# Nanobody recognition of the Yarrowia protein YALI0D11125p

A phenylalanine near the N terminus of YALI0D11125p, a protein from Yarrowia, is the most distinctive residue of the site examined here. It lies on a loop, surrounded by side chains from the starting nanobody's framework and from each of its complementarity-determining regions (CDRs).

Target sequence: MSFPTTPRINSGLLGDFYGKTVRIIGKVESQDGEIVNLDANGPVKVKSDGSDYVVGHFYEVVGKVEGSDQIVGLTATDFGENINPEQVKKLVGYCQKFPSVFGEA

Starting nanobody: QVQLQESGGGLVQAGDSLRLSCTTSGSSISKLRMGWFRQAPGEEREFGASIDGFGSTDYADSVKGRFTISRDNAKNTVYLQMNSLKAEDTAVYYCAAEDFQVYGPGESTVYWGQGTQVTVSS

The predicted pose of the binder on its target:
Amino acid sequence: MSFPTTPRINSGLLGDFYGKTVRIIGKVESQDGEIVNLDANGPVKVKSDGSDYVVGHFYEVVGKVEGSDQIVGLTATDFGENINPEQVKKLVGYCQKFPSVFGEA
Amino acid sequence: QVQLQESGGGLVQAGDSLRLSCTTSGSSISKLRMGWFRQAPGEEREFGASIDGFGSTDYADSVKGRFTISRDNAKNTVYLQMNSLKAEDTAVYYCAAEDFQVYGPGESTVYWGQGTQVTVSS
């Protein structure tokens, strides 16, 4: 019926998905040239797909895992600085085992 | 608006090969996941094969080893090479495109072609 699911993962799962296309939601901490440093319950380096990333904004990045800490970005969606709990529920599905993007303490 | 047009369908005999093409307009396939689905008479549409913007492919078990998906970004075209065709491969074949950046996080839109008939006679 539909395309195979593109899994949503965080930093801790990158090693399990080497060579696979994944979705990662996280907050942009910095950008150094073409490398974007994303916090997705841990560090993720995103090799830019040509998108402009804004530090402090949350993004969902679709990309290919190239290493234990890096993905090559295909596309990215900017959610801005203010993500509300309902939008997070839609993104990650609270029934799933993905760690919280917001880092609840 | 992404538009998809399939071609290359027809009537063939079991054991034959056939190559389908899907020409895409309205967006570059370099950022899309492209795929082929098929619908046999009286059945639901089923996944056949896909290829993403990085060239990574997936296949349904029923077609693995016989079908090969490929893409030519310069021609904005995706292909399905179908070898060793069987009567059970008879179906309407649909090209599809998944755009990951359509609306909202975690959402994507799938665009569909109109389909091309493949009929494999025994």
């Amino acid at each position: 019926m539909s395309f195979p699911t593109t899994p949503r993962i965080n930093s801790g799962l990158l090693g399990d998905f080497y060579g696979k296309t994944v979705r990662i939601i996280g907050k942009v901490e910095s950008q150094d040239g073409e490398i974007v440093n994303l916090d997705a319950n841990g560090p993720v380096k995103v090799k830019s797909d040509g998108s402009d990333y804004v530090v402090g904004h949350f993004y969902e990045v679709v990309g290919k895992v190239e290493g234990s800490d890096q993905i090559v970005g295909l596309t990215a969606t900017d959610f801005g600085e203010n993500i509300n709990p309902e939008q997070v529920k839609k993104l990650v599905g609270y029934c799933q085992k993905f760690p919280s993007v917001f880092g609840e303490a | 608006q992404v538009q998809l047009q399939e071609s290359g369908g027809g009537l063939v005999q079991a054991g034959d090969s056939l190559r389908l093409s899907c020409t895409t307009s309205g967006s570059s396939i370099s950022k899309l996941r492209m795929g082929w689905f098929r619908q046999a008479p009286g059945e639901e549409r089923e996944f056949g094969a896909s290829i993403d913007g990085f060239g990574s492919t997936d296949y349904a078990d029923s077609v693995k080893g016989r079908f090969t998906i490929s893409r030519d970004n310069a021609k904005n075209t995706v292909y399905l090479q179908m070898n060793s065709l069987k009567a059970e491969d008879t179906a309407v074949y649909y090209c599809a495109a998944e755009d990951f950046q359509v609306y909202g996080p975690g959402e994507s839109t799938v665009y569909w072609g109109q389909g091309t008939q493949v009929t494999v006679s025994s």

Numbering is sequential along each chain and follows no antibody scheme. The phenylalanine, target F3, meets binder R33, F37, S50, A96, E98 and V110. On the target's strands, binder F54 lies against G63, K64, V72 and L74, while CDR3 reaches R23, V62 and the stretch around T75.

Each trial is compared with the reference, the best design up to that point. All structures and outcomes here are computed by prediction, and none has been confirmed by experiment.

## 1. Q101→S

With Q101→S in CDR3, the design comes out level with the start in the prediction. The glutamine rests on target T75 and hydrogen-bonds to the backbone of A76, whereas the shorter serine only grazes T77. Binder G106 also loses its bond to target R8, while binder R33 gains packing against target P4. The glutamine's contacts appear dispensable or compensated, and the starting design remains the reference.

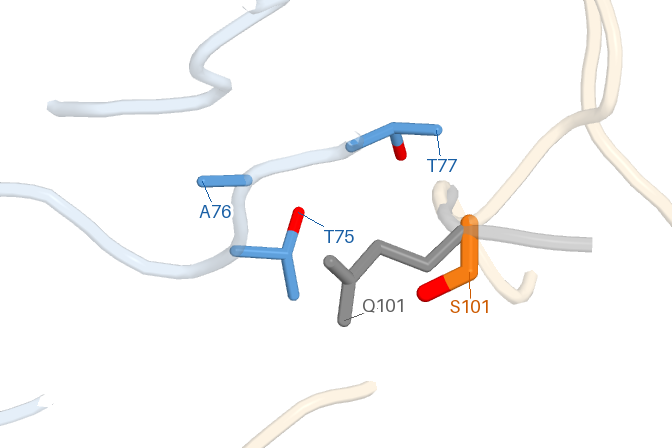
Q101→S beside target T75, A76 and T77, with the old side chain gray, the new one orange and target residues blue. In every panel, a dashed line is a polar contact in that particular model; only those that persist from model to model count as bonds in the text.

## 2. S56→N

The CDR2 substitution S56→N comes out ahead in the prediction. Serine has no lasting contact with the target, but asparagine hydrogen-bonds to the backbone of target G19, probably because its amide reaches farther than a hydroxyl. N56 is carried forward.

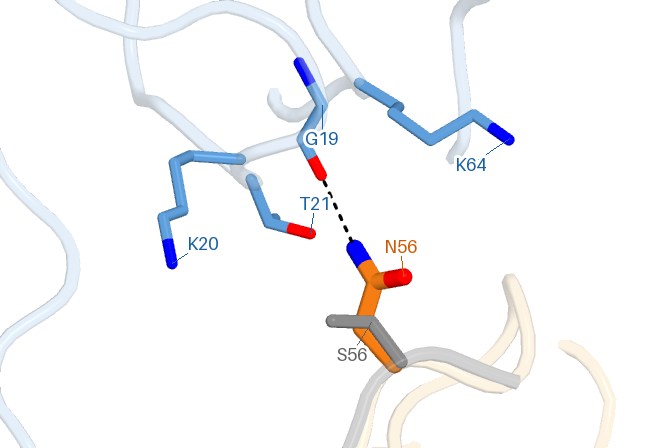
S56→N with target G19, K20, T21 and K64.

## 3. R33→E + S108→G

The prediction puts R33→E + S108→G far behind the reference. In CDR1, R33 lies against target F3 and P4 and hydrogen-bonds to T6 and the P4 backbone; in CDR3, S108 bonds to target R23. The variant cannot be placed reliably on the target. Glutamate cannot donate arginine's hydrogen bonds and glycine lacks serine's hydroxyl, so either substitution could be responsible.

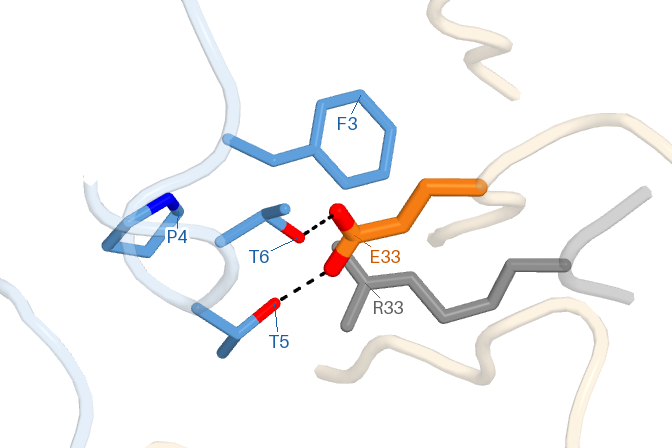
R33→E with target F3, P4, T5 and T6.

## 4. F54→W + E98→P

F54→W + E98→P also falls far behind in the prediction. The reference sets F54 of CDR2 against the target's strands and E98 of CDR3 against target F3, but the variant's binding mode is uncertain. A larger ring may fit poorly, or proline may distort the base of CDR3; this trial cannot separate the two.

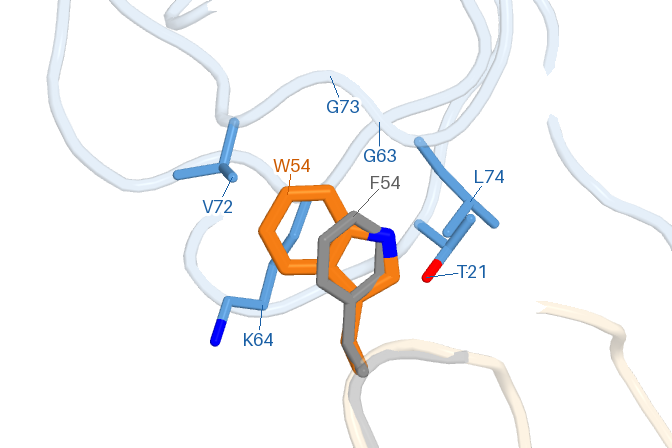
F54→W, laid onto the earlier design's pose, near target G63, K64, V72 and L74.

## 5. Y103→R

Y103→R leaves the predicted standing about the same and is not retained. Neither side chain holds a steady contact with the target, which probably explains why this CDR3 position accepts a positive charge in place of an aromatic ring.

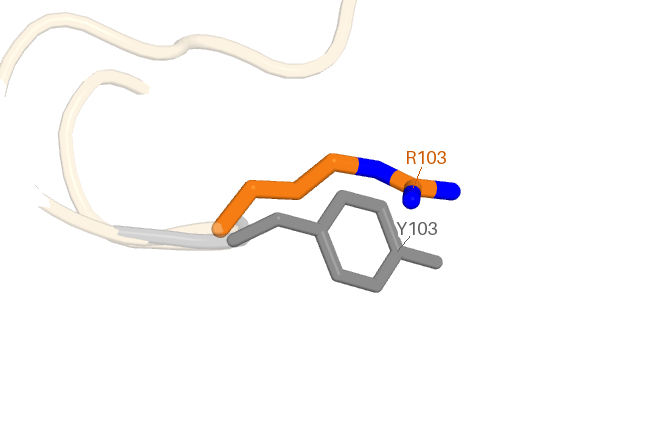
Y103→R, with no target residue close enough to be drawn.

## 6. F100→P

In the prediction, F100→P draws level with the reference. This CDR3 phenylalanine covers target R23, V62 and L74. Proline keeps the V62 contact, and a backbone hydrogen bond now links it to R23. Binder K31 takes up packing on target L74, but binder R33 loses its bond to T6 and binder P105 leaves F79. Gains and losses seem to cancel, and the reference is unchanged.

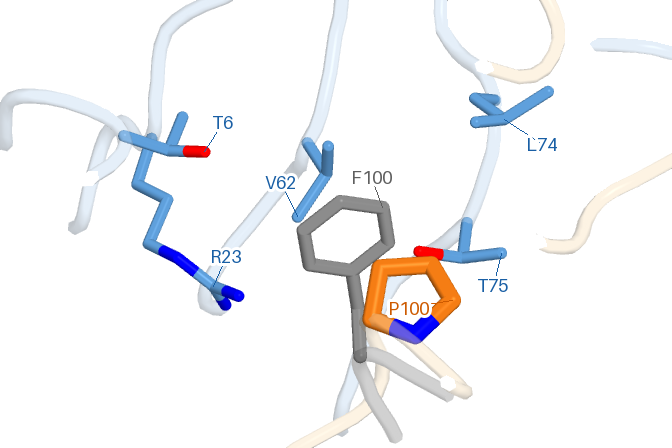
F100→P among target T6, R23, V62, L74 and T75.

## 7. E107→D

Shortening a CDR3 acid through E107→D makes no clear difference to the prediction. Glutamate only brushes target R23, and aspartate has no stable partner. Binder K31, F100 and V102 gain contacts with target L74, T6 and E60, respectively, while binder P105 parts from target F79. The position looks peripheral, and E107 stays.

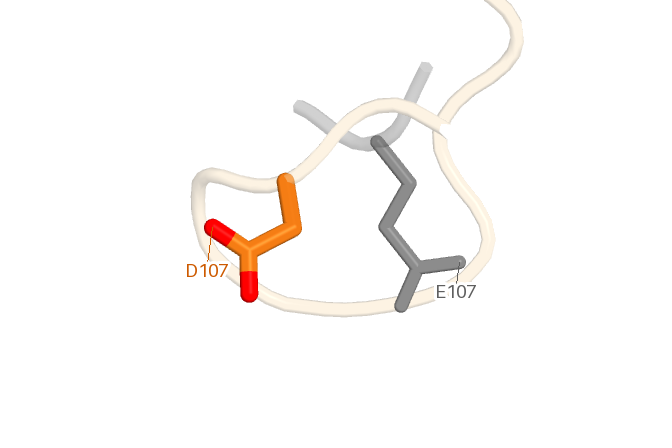
E107→D, with no target residue near enough to appear.

## 8. R33→I + D58→M

The pair R33→I + D58→M comes out far behind in the prediction. Both original residues touch target P4, D58 doing so from CDR2, and no dependable arrangement emerges for the variant. Isoleucine cannot supply arginine's hydrogen bonds to the N-terminal loop. Together with trial 3, this suggests that R33 matters, although a second substitution accompanies it in both cases.

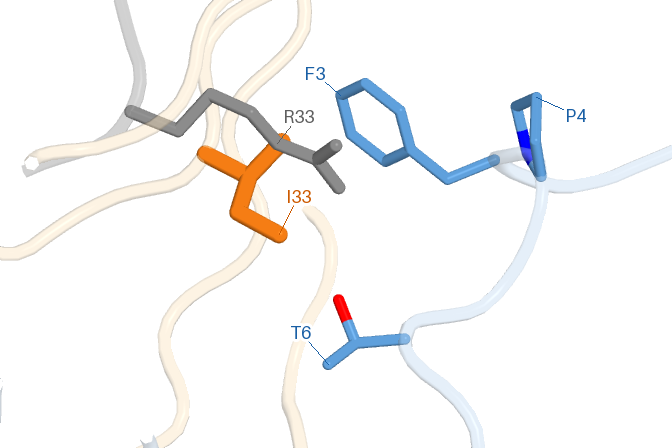
R33→I with target F3, P4 and T6.

## 9. F54→W + F100→Y

Enlarging two rings with F54→W + F100→Y puts the design behind in the prediction. W54 keeps target K64 and L74 but trades G63 and V72 for G73, while Y100 keeps V62 and L74 but trades R23 for T6. Binder N56 loses its bond to target G19, and binder K31 and D58 lose their packing on T75 and P4. Such scattered losses suggest that the added bulk shifts the nanobody on the surface.

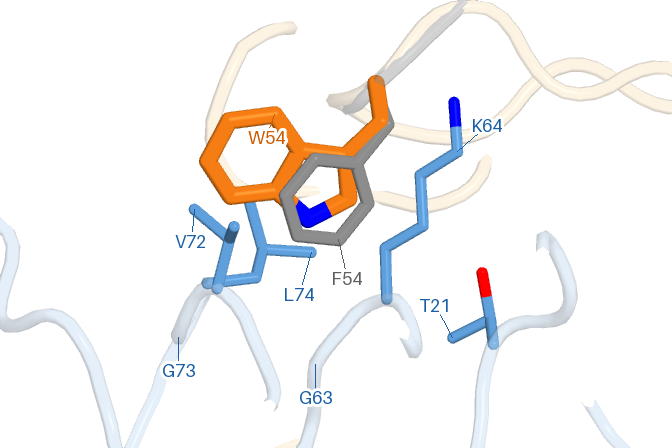
F54→W with target G63, K64, V72, G73 and L74.

## 10. A96→I + E98→W

A96→I + E98→W ends far behind the reference in the prediction. Both original CDR3 residues lie against target F3, and the variant's placement is too uncertain to assign contacts. Since both replacements are larger, a plausible cause is crowding of the space that F3 occupies.

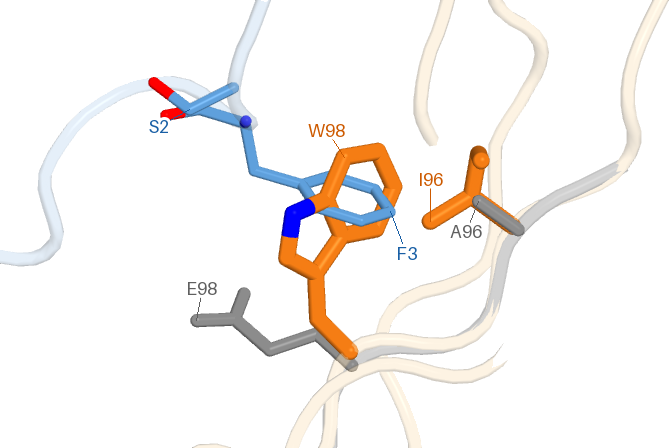
A96→I + E98→W, laid onto the earlier design's pose, beside target S2 and F3.

## 11. G53→A + F100→P

With G53→A + F100→P, the design moves ahead in the prediction. Glycine in CDR2 scarcely reaches target L74, whereas alanine's methyl group packs against it, as binder K31 now does too. P100 again contacts target V62 and makes a backbone hydrogen bond to R23. Binder K31, R33 and F54 give up contacts with target T75, T6 and V72, respectively.

Because F100→P alone is level with the same reference, the gain probably comes from A53 and its hydrophobic contact, though it may depend on the proline. Both substitutions enter the reference.

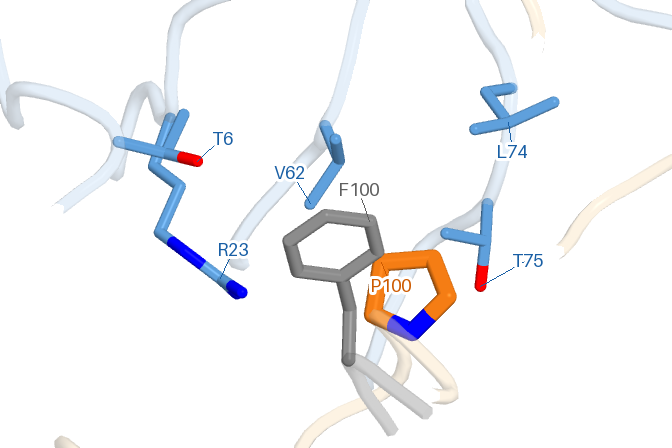
F100→P with target T6, R23, V62, L74 and T75.

## 12. F54→H + E98→Y

The prediction places F54→H + E98→Y far behind. In the reference, F54 now spans target T21, G63, K64 and L74, and E98 still borders F3; the variant yields no trustworthy complex. Histidine is more polar than phenylalanine and may suit that patch less, while tyrosine may crowd F3. Neither can be singled out.

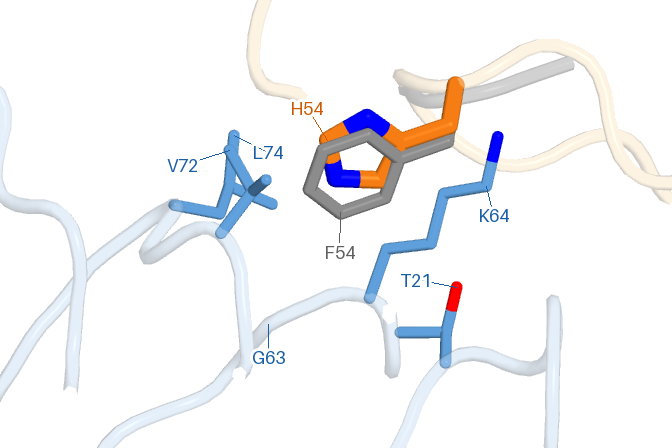
F54→H, laid onto the earlier design's pose, near target T21, G63, K64 and L74.

## 13. F54→W + P100→W

Introducing two tryptophans, F54→W + P100→W, leaves the design far behind in the prediction. W54 keeps the phenylalanine's partners. W100 spreads over target T21, R23, V62 and L74 but lacks the backbone bond to R23, and binder Q101 loses its bond to target A76. Broader packing may be a poor exchange for these hydrogen bonds, although the contacts do not fully explain so large a drop.

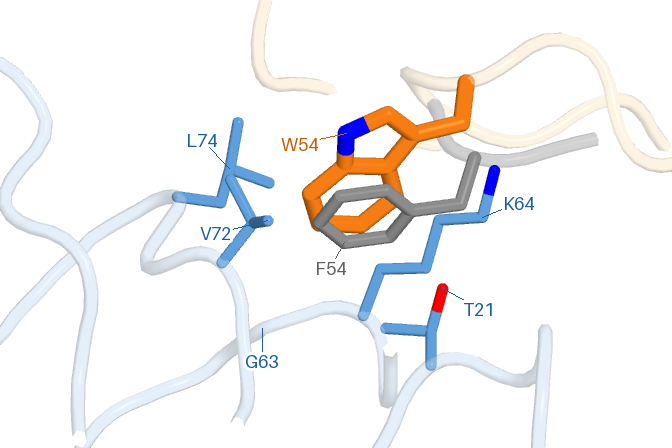
F54→W with target T21, G63, K64, V72 and L74.

## 14. V110→W

On its own, V110→W comes out far behind in the prediction. Valine, near the end of CDR3, touches target F3. Tryptophan touches both S2 and F3, but binder A96 loses its contact with F3 and binder P100 its contact with V62. The indole probably disturbs the seating of F3 despite reaching more of the loop.

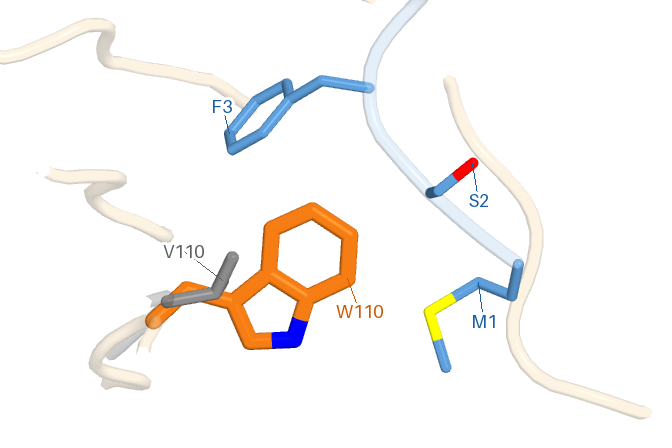
V110→W beside target M1, S2 and F3.

## 15. A96→S + Y103→W

A96→S + Y103→W keeps pace with the reference in the prediction and is not adopted. Serine meets target F3 as alanine does, W103 has no more lasting contact than tyrosine, and binder R33 gains packing on target P4. Position 96 apparently tolerates a hydroxyl on a side chain that remains small.

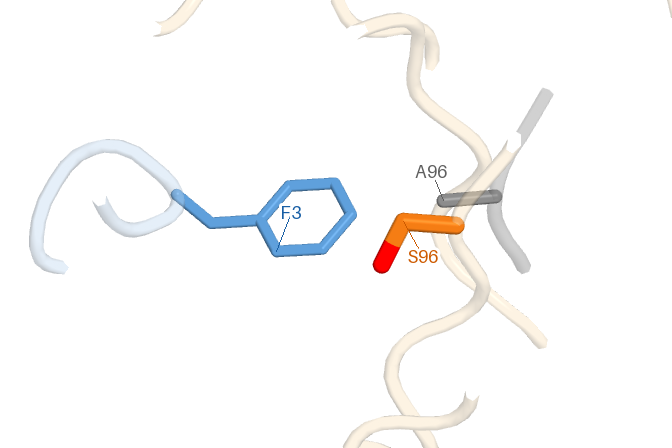
A96→S next to target F3.

## 16. S108→L + V110→T

The prediction finds little to choose between S108→L + V110→T and the reference, which stays in place. Leucine lies along target R23, which serine only skims in this reference, and threonine preserves the contact with target F3. Threonine resembles valine in size and branching, so the contrast with trial 14 suggests that shape matters more than polarity at position 110.

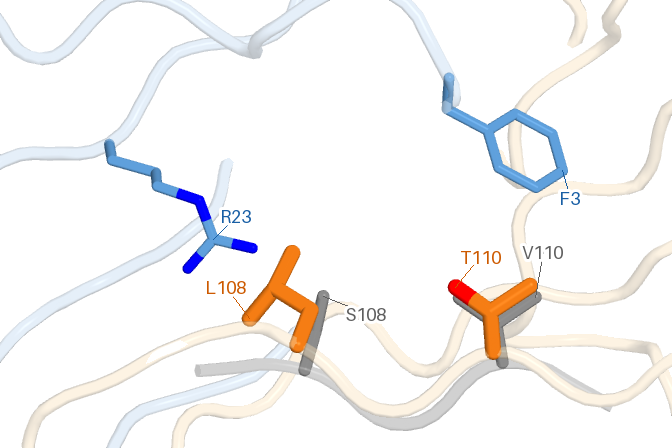
S108→L + V110→T with target F3 and R23.

## 17. D58→E

D58→E comes out neither ahead nor behind in the prediction, and D58 is kept. Either acid rests against target P4, so the extra methylene seems easily accommodated. Target T77 gains a hydrogen bond from binder Q101 and packing from binder Y103, without evident benefit.

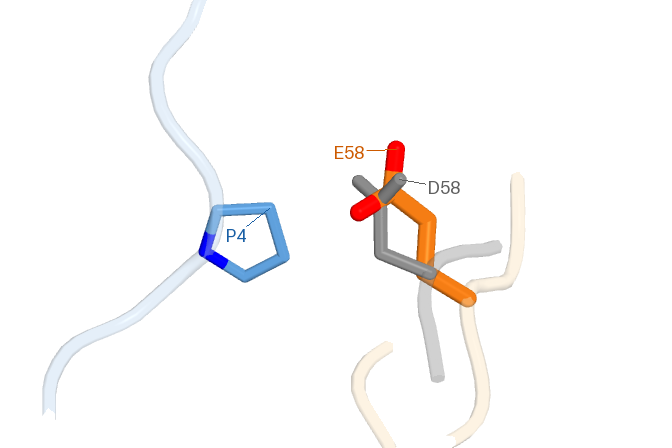
D58→E next to target P4.

## 18. V102→R

The CDR3 substitution V102→R comes out ahead in the prediction and joins the reference. Arginine keeps valine's backbone hydrogen bond to target T77 and adds packing against R23. Binder Q101 also gains a bond to T77, while binder P100 loses contact with target V62.

The new positive charge sits close to target R8 and R23, which would ordinarily be unfavorable. Arginines can, however, stack through their flat guanidinium groups, and the added contacts may outweigh the repulsion.

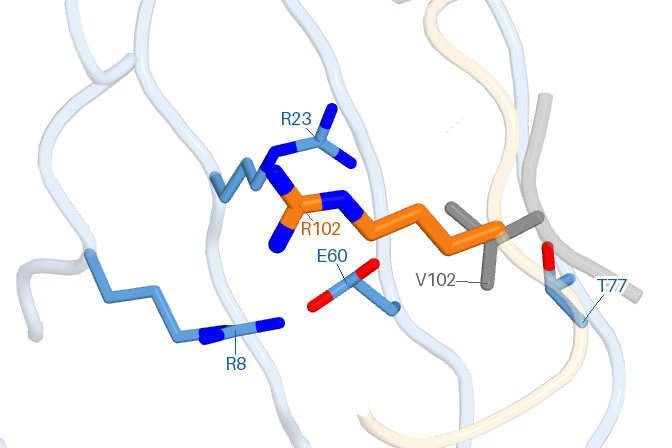
V102→R among target R8, R23, E60 and T77.

## 19. R102→K

R102→K drops behind in the prediction, so arginine stays. Lysine holds neither the packing on target R23 nor the backbone bond to T77, and binder Q101 and S108 lose their bonds to T77 and R23. New contacts from binder R45 to target M1 and binder Y103 to target R23 do not make up the difference. Since the charge is conserved, arginine's advantage probably lies in its shape and reach.

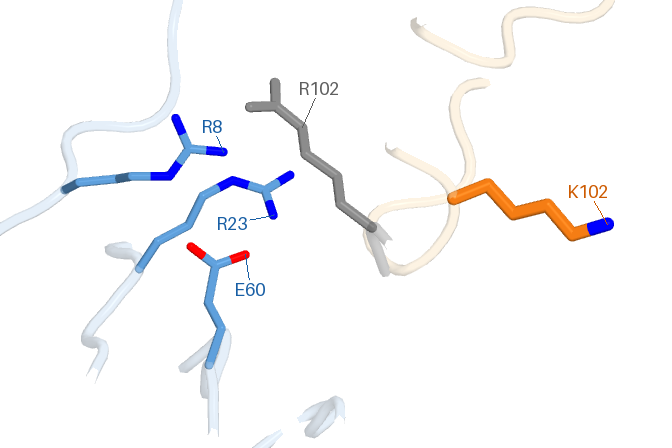
R102→K with target R8, R23 and E60.

## The final design and what the target favors

The best design is that of trial 18, which carries G53→A + S56→N + F100→P + V102→R. It comes out far ahead of the start in the prediction, and its interface is modelled with confidence.

Final nanobody: QVQLQESGGGLVQAGDSLRLSCTTSGSSISKLRMGWFRQAPGEEREFGASIDAFGNTDYADSVKGRFTISRDNAKNTVYLQMNSLKAEDTAVYYCAAEDPQRYGPGESTVYWGQGTQVTVSS

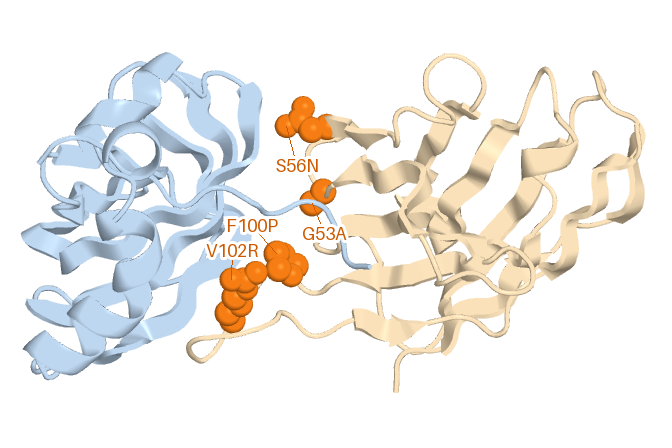
The whole final complex, with the target pale blue, the binder pale orange and the side chains that differ from the start as orange spheres.

The predictions favor a close-fitting enclosure for target F3, formed by binder R33, F37, S50, A96, E98 and V110, with F47 and D58 supporting target P4. Modest exchanges are tolerated: serine at 96, threonine at 110 and glutamate at 58. Tryptophan at 110 is strongly disfavored. R33, E98 and a small residue at 96 are best preserved, although the evidence for each comes from paired substitutions.

Along the strands, the predictions favor a CDR2 with alanine at 53 against target L74 and asparagine at 56 bonded to the G19 backbone, alongside the untested bond from binder D52 to target T21. Phenylalanine is the safest choice at 54, since every pair of substitutions that replaces it falls behind. In CDR1, K31 also rests on target L74 and forms a salt bridge with D49 in the final model.

In CDR3, the favored arrangement engages target R23 and the strand from T75 to T77. Proline or phenylalanine serves at 100, and arginine is preferred to valine or lysine at 102, whereas positions 101, 103, 107 and 108 accept the replacements tried. Overall, the predictions reward well-placed additions at 53, 56 and 102, and argue against extra bulk around target F3 or larger rings at binder positions 54 and 100 together.